Side-chain replacements in a minibinder against a MaoC-like domain-containing protein

The target was a MaoC-like domain-containing protein from Actinomycetes.

Target sequence: MSEQLTATGRWAEDTPIGEVRDLGSYEVTEREIVDFASRWDPQFFHTDPQRATSEGAFGGLIASGIHTMAIYQRLEITSRTQEWHVIGGTGIKDLVLRRPVRPGDVLTGTSEIVDRRLEPERRRGLLTFAGQLVNQSGELVLSLQVSAYVHMRPLATPADPTHPTNDQEKA

Starting minibinder sequence: MKTKEEIAKEFYKIVKEKGKDGIKTLAEAVSGFTRPERQAVYSIYRLLKDNPGLSDEQMVERVKKILDDYDI

The two are predicted to dock like this:
């Protein structure tokens, strides 16, 4: 009973460099493109389908690039089969928006852990993920790197002197 | 001396053979690749999984375009 309460989910130690996850797919609708952009990026080619078609450089409505990044994050979270003991995000870098996203596109994500720095004295690890979204034709839509701190596994009860050094190996 | 088509066929073959048992097995098989190459492999994996009706020739043409995204 108590071991399940303290050992469930994923800790920083459980997330090795080289792990790749299939994040699944997300279909992007016209309605959500307009809804998102009306709040966060209200340029006419993201909010007004008729005007985007007649006047826009892309020949039709396209999603905000910020929306495409949010879809990646949604897939990263919703694809998890266990809770990750996340402390919080620390950065996004190398964001590249390679292709526009249009109503009806199906975006599929993958994420690879490309770096992990355990900090035993703070009981946390800094993970770096290399993520990407491709469309239904396999064409690259977005790539980025995301970093976040994740908790390290809680220490065993202090009354076990036979294993005192677990955290000290990461000097 | 390899052409783009030859490189695309090599990547397609790797993904077709090593991706049969899922993306984790594929990732292990290509762990020695550069990061752009690994990312291209994952894109090809999704292409194959989501488009099972394409011929080998159609797949190779799509793979060429995917490799261009990663400057391979």
């Amino acid at each position: 009973m108590s071991e399940q309460l303290t050992a469930t989910g994923r800790w920083a130690e459980d997330t090795p460099i080289g792990e790749v996850r299939d994040l699944g797919s997300y279909e992007v609708t016209e309605r959500e493109i307009v809804d998102f952009a009306s709040r966060w990026d209200p340029q006419f080619f993201h909010t007004d389908p008729q005007r985007a078609t007649s006047e826009g450089a892309f020949g039709g409505l396209i999603a905000s690039g910020i929306h495409t990044m949010a879809i990646y994050q949604r897939l990263e979270i919703t694809s998890r089969t266990q809770e990750w003991h996340v402390i919080g995000g620390t950065g996004i870098k190398d964001l590249v928006l390679r292709r526009p996203v249009r109503p009806g596109d199906v975006l599929t994500g993958t994420s690879e852990i490309v770096d992990r720095r355990l900090e035993p004295e703070r009981r946390r690890g800094l993970l770096t993920f290399a993520g990407q979204l491709v469309n239904q034709s396999g064409e690259l839509v977005l790539s980025l790197q995301v970093s976040a701190y994740v908790h390290m596994r809680p220490l065993a009860t202090p009354a076990d002197p036979t294993h005192p050094t677990n955290d000290q190996e990461k000097a | 001396m390899k052409t783009k088509e030859e490189i695309a066929k090599e990547f397609y073959k790797i993904v077709k053979e090593k991706g049969k048992d899922g993306i984790k097995t594929l990732a292990e098989a290509v762990s020695g690749f550069t990061r752009p190459e690994r990312q291209a492999v994952y894109s090809i994996y999704r292409l194959l999984k989501d488009n099972p009706g394409l011929s080998d020739e159609q797949m190779v043409e799509r793979v060429k375009k995917i490799l261009d995204d990663y400057d391979i």

All structures and effects described here were computational, with prediction rather than an assay deciding each outcome.

The first variant put glutamate in place of the binder's Arg46 and leucine in place of Tyr70, and was predicted to bind far more weakly than the starting design, which served as the initial template. Arg46, on helix 3, had formed a salt bridge with target Asp22 and rested against target Thr108 and Val134. Tyr70, on helix 4, had hydrogen-bonded to target Gln132 and lain against target Leu140. The variant could not be placed reliably, so repulsion between the glutamate and target Asp22 remained only a possible cause.

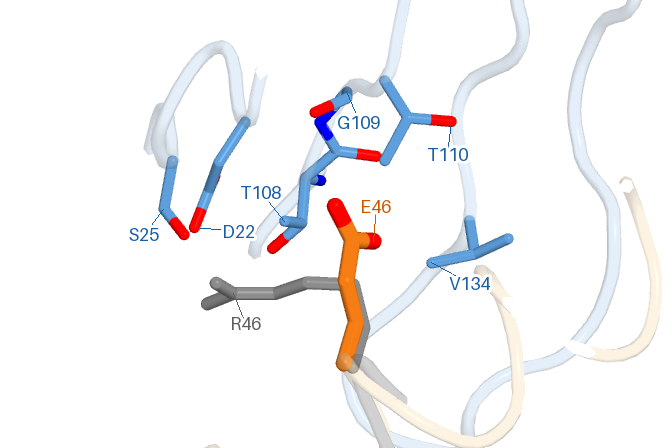
Glutamate (orange) in place of Arg46 (gray), laid onto the template's pose near target Asp22, Thr108 and Val134 (blue). Each close-up shows one of several predicted models, with close polar atoms joined by dashes; the text follows the consensus of the predictions, so the two can differ.

Glycine in place of Arg35, with tyrosine in place of Arg38, gave a large predicted loss. The template's Arg35 had touched target Val114, and its Arg38 had paired with target Glu112. No dependable binding geometry emerged. Tyrosine could not supply the positive charge, and glycine may have loosened helix 3, but their effects were not separable.

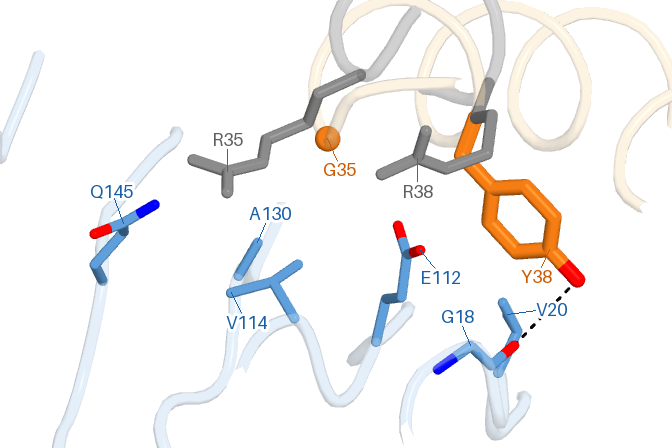
Glycine in place of Arg35 and tyrosine in place of Arg38, near target Glu112 and Val114.

With threonine in place of Gln39, predicted affinity decreased sharply. The glutamine had made a backbone hydrogen bond with target Gln132, and the variant's position on the target was uncertain. A backbone contact did not readily explain such sensitivity, although threonine's shorter reach and poorer fit to helices may have mattered.

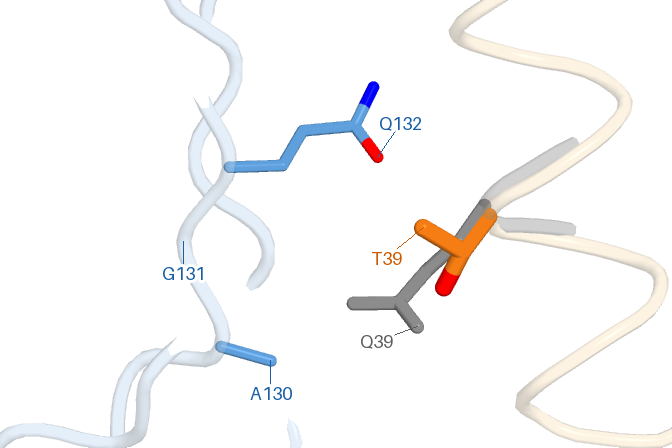
Threonine in place of Gln39, beside target Ala130, Gly131 and Gln132.

Glutamate in place of Asp69 was predicted to be severely damaging. From helix 4, the aspartate had formed salt bridges with the target's loop residues Arg98 and Arg99, while touching target Leu140 and hydrogen-bonding to its backbone. Glutamate kept only the bridge to Arg98. Because the charge was unchanged, the extra methylene probably carried the carboxylate out of a closely fitted site.

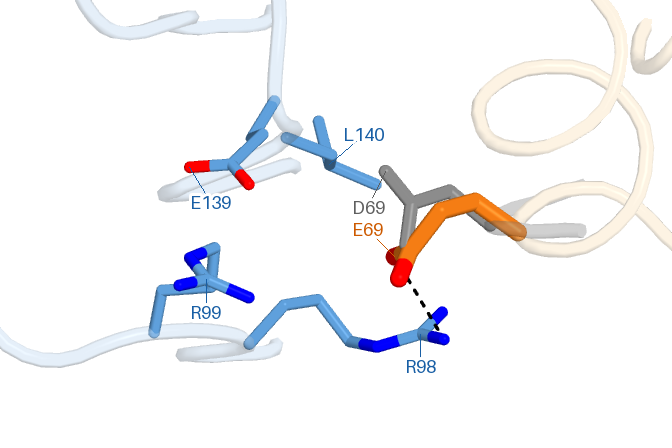
Glutamate in place of Asp69, with target Arg98, Arg99 and Leu140.

A variant with phenylalanine in place of Gln39 and arginine in place of Ile66 was predicted to bind much worse. In the template, Gln39 had met target Gln132, and Ile66 had lain against target Gly138. Larger side chains might have crowded these sites, but no trustworthy arrangement was obtained to support that reading.

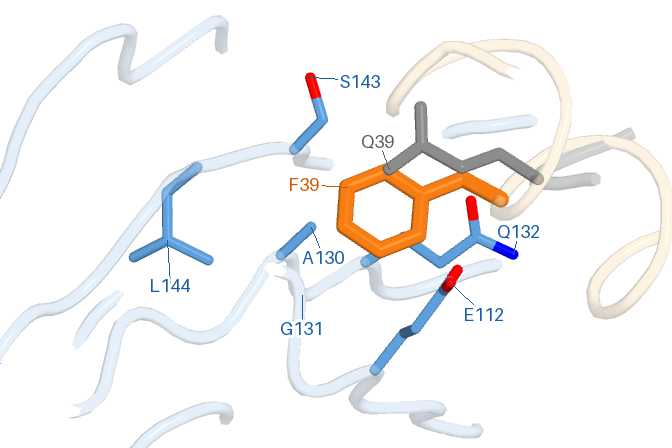
Phenylalanine in place of Gln39, laid onto the template's pose near target Glu112, Ala130 and Gln132.

Asparagine in place of Arg46 and tryptophan in place of Asp69 together produced a steep predicted loss. The replacements removed the charges that had paired with target Asp22, Arg98 and Arg99, and the modelled complex was unreliable. Since even glutamate had been poorly accommodated at binder position 69, the bulky tryptophan could have been sufficient cause.

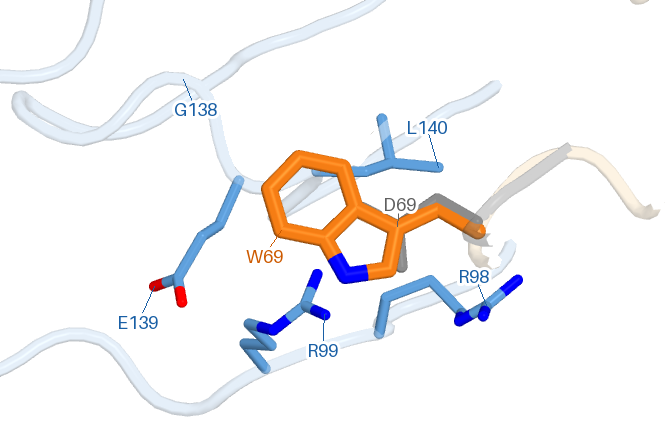
Tryptophan in place of Asp69, laid onto the template's pose beside target Arg98, Arg99 and Leu140.

Phenylalanine in place of Asp50 brought a large predicted gain, and this variant became the template. Whereas the aspartate had only grazed target Thr108, the ring settled against both Thr108 and Gln136 of the target, probably burying more surface at the end of helix 3. Binder Gln39 gained a hydrogen bond to target Gln132, and binder Arg46 gained bonds to target Thr110 and the Gly109 backbone. The gain came despite the loss of salt bridges from binder Lys49 to target Asp22 and from binder Asp69 to target Arg98, and of the contact between binder Ile66 and target Gly138.

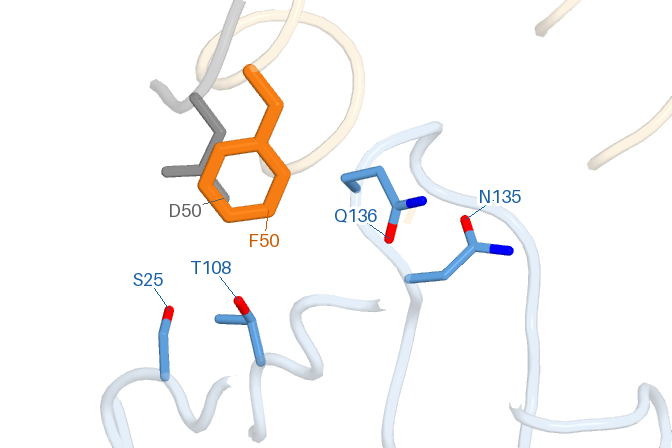
Phenylalanine in place of Asp50, near target Thr108 and Gln136.

When valine stood in place of Ile23 and isoleucine in place of Phe50, predicted affinity decreased greatly. On helix 2, Val23 preserved the contact with target Val20 and added target Asp22. Ile50 reached target Gln136 but no longer Thr108, and binder Asp69 drew away from target Arg98. Isoleucine seemed unable to span the surface covered by the ring, although the valine may have shared responsibility.

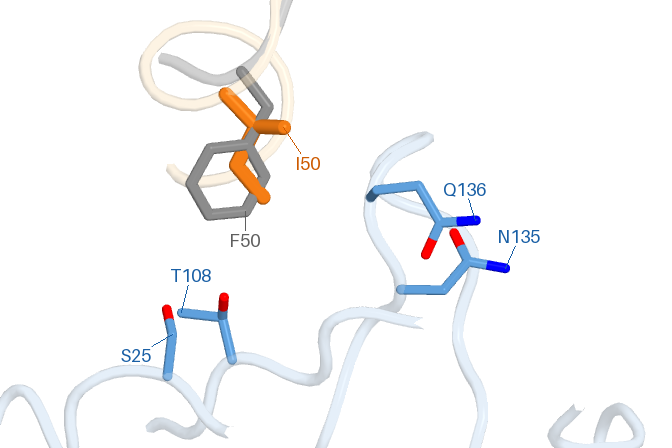
Isoleucine in place of Phe50, near target Thr108 and Gln136.

Serine in place of both Asn51 and Arg62 was predicted to be highly damaging. The binder's loop residue Asn51 had hydrogen-bonded to the backbone of target Gln136, while Arg62 had merely brushed target Ser137. Neither serine held a lasting contact. Binder Gln39 also lost a hydrogen bond to target Gln132, and renewed contacts at binder Ile66 and Asp69 did not compensate. Shortening Asn51 was the likelier cause, though it was not tested alone.

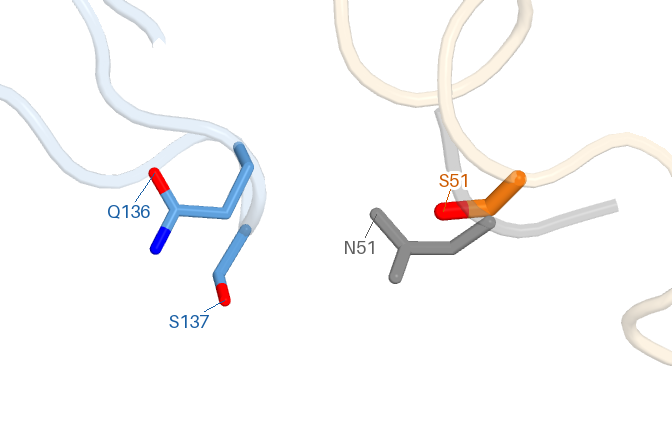
Serine in place of Asn51, beside target Gln136 and Ser137.

The variant carrying alanine in place of Ser43 and valine in place of Arg46 was predicted to bind more tightly, and was adopted as the template. Ala43 gave up the serine's hydrogen bond to target Gln132 and made only glancing contact. Val46 kept the packing against target Thr108 and Val134 without the arginine's salt bridge or hydrogen bonds. Elsewhere, binder Gln39 traded a hydrogen bond for packing against target Gln132, binder Ile23 and Leu47 reached target Asp22 and Ser137 respectively, and binder Tyr42 parted from target Glu112. Compact nonpolar side chains apparently suited this stretch of the target's strands well enough to outweigh the lost polar bonds.

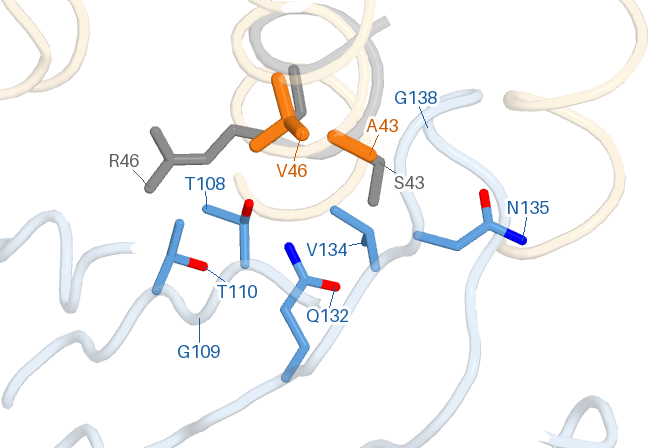
Alanine in place of Ser43 and valine in place of Arg46, with target Thr108, Gln132 and Val134.

Asparagine in place of Arg38, combined with threonine in place of Leu47, led to a large predicted loss. The short, neutral Asn38 scarcely reached target Glu112, the arginine's salt-bridge partner. Thr47 lost the leucine's packing against target Ser137 and only skimmed target Gly138. A new hydrogen bond from binder Arg62 to the backbone of target Ser137 evidently could not offset these changes.

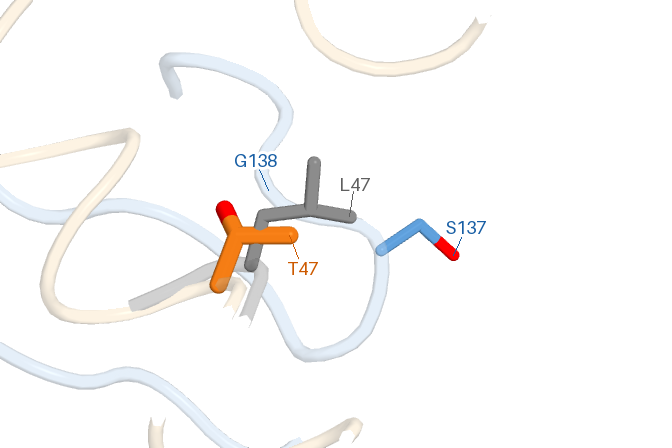
Threonine in place of Leu47, beside target Ser137 and Gly138.

With serine in place of Val46 and leucine in place of Asp69, the design was predicted to bind far worse. Ser46 retained target Thr108 but lost Val134. Leu69 lay against target Glu139 and Leu140 and made a backbone hydrogen bond with target Arg98, but lacked this template's salt bridges to Arg98 and Arg99. Binder Phe50 shifted from target Gln136 to Thr108, and binder Tyr42 recovered its bond to target Glu112. Reduced packing and the missing charge could each have contributed.

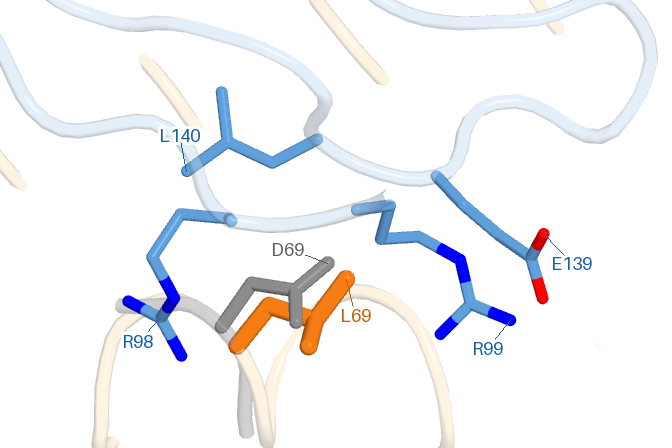
Leucine in place of Asp69, with target Arg98, Arg99, Glu139 and Leu140.

Leucine in place of Arg35 and tryptophan in place of Tyr45 were jointly predicted to be advantageous, and both passed into the template. Leu35 kept the contact with target Val114 and extended it to Ala130, a nonpolar patch plausibly better matched by leucine than by arginine. Trp45 rested against target Asp22, which the tyrosine had hardly met, and binder Tyr42 regained its hydrogen bond to target Glu112. Neither replacement could be credited alone.

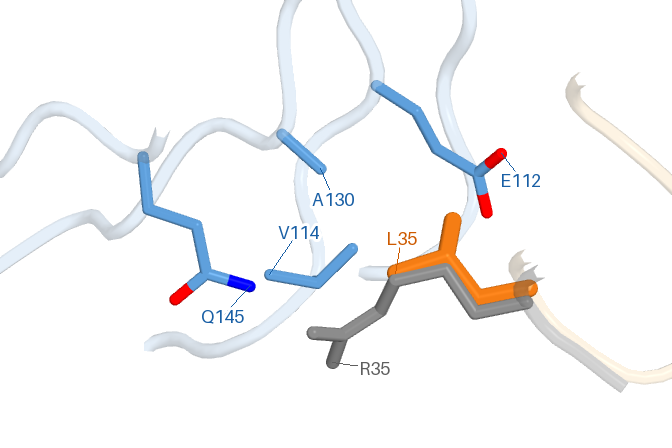
Leucine in place of Arg35, near target Val114 and Ala130.

Arginine in place of Trp45, with threonine in place of Ser55, was predicted to be tolerated but offered no advantage, so the template was retained. Arg45 exchanged packing against target Asp22 for a salt bridge, while binder position 55, in a loop, made no lasting contact with either side chain. The new bridge may have balanced the loss of contacts from binder Ile23 to target Thr110 and from binder Tyr42 to target Glu112.

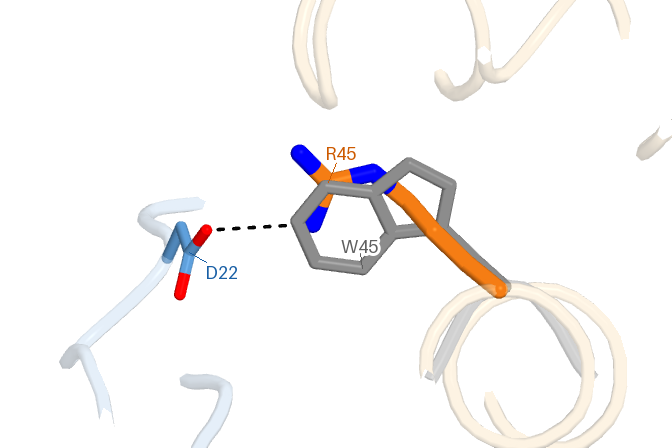
Arginine in place of Trp45, beside target Asp22.

Alanine in place of Leu47 left predicted affinity essentially unchanged and was not carried forward. The leucine's packing against target Ser137 gave way to faint contact along that loop, while binder Arg62 moved against the same serine, perhaps compensating. This tolerance suggested that the earlier loss with Asn38 and Thr47 owed more to the removal of binder Arg38, although threonine need not have behaved like alanine.

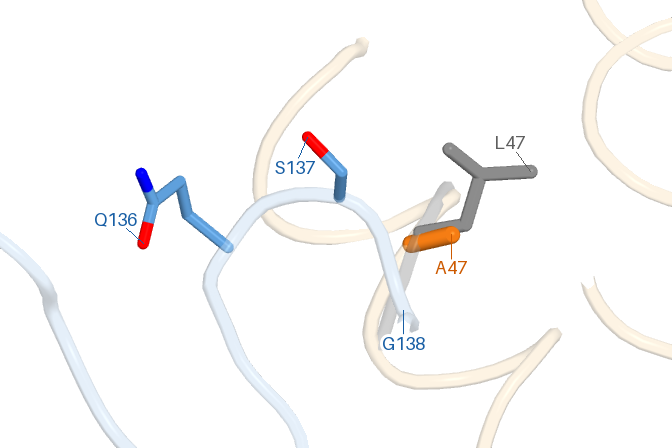
Alanine in place of Leu47, with target Gln136, Ser137 and Gly138.

The best design overall carried Leu35, Ala43, Trp45, Val46 and Phe50. Its interface was modelled with confidence, and it was predicted to bind far more tightly than the starting design.

Final minibinder sequence: MKTKEEIAKEFYKIVKEKGKDGIKTLAEAVSGFTLPERQAVYAIWVLLKFNPGLSDEQMVERVKKILDDYDI

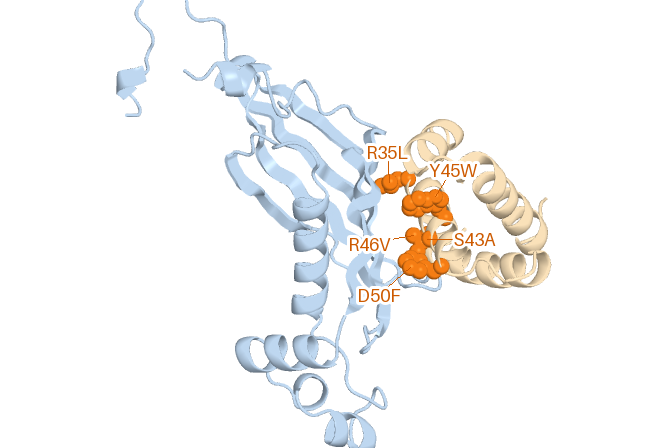
The whole final complex, with the target pale blue, the binder pale orange and the side chains that differ from the start as orange spheres.

Taken together, the predictions favored a binder that laid nonpolar side chains from helix 3 across the target's strands. The clearest case was an aromatic ring at position 50, which finally lay against target Val106 and Gln136. Paired replacements supported compact residues at positions 43 and 46, near target Val134, and leucine at 35, over target Val114 and Ala130. Binder Ile23, Ala27 and Tyr42 covered target Val20, while Ile66 and Tyr70 met the target's loop at Gly138 and Leu140, though none of these was varied alone. Position 45 accepted tryptophan or arginine opposite target Asp22, and position 47 accepted leucine or alanine.

Around this packing, the predictions favored polar residues of particular length and charge: aspartate at 69 for target Arg98, Arg99 and the Leu140 backbone, and glutamine at 39 for target Gln132. Less directly, they supported arginine at 38 for target Glu112 and asparagine at 51 for the backbone of target Gln136. They weighed against lengthening or neutralizing Asp69, placing a branched or aromatic residue at 39, and, on the evidence of paired replacements, shortening the side chains at 38, 50 or 51 or putting a small polar or acidic residue at 46.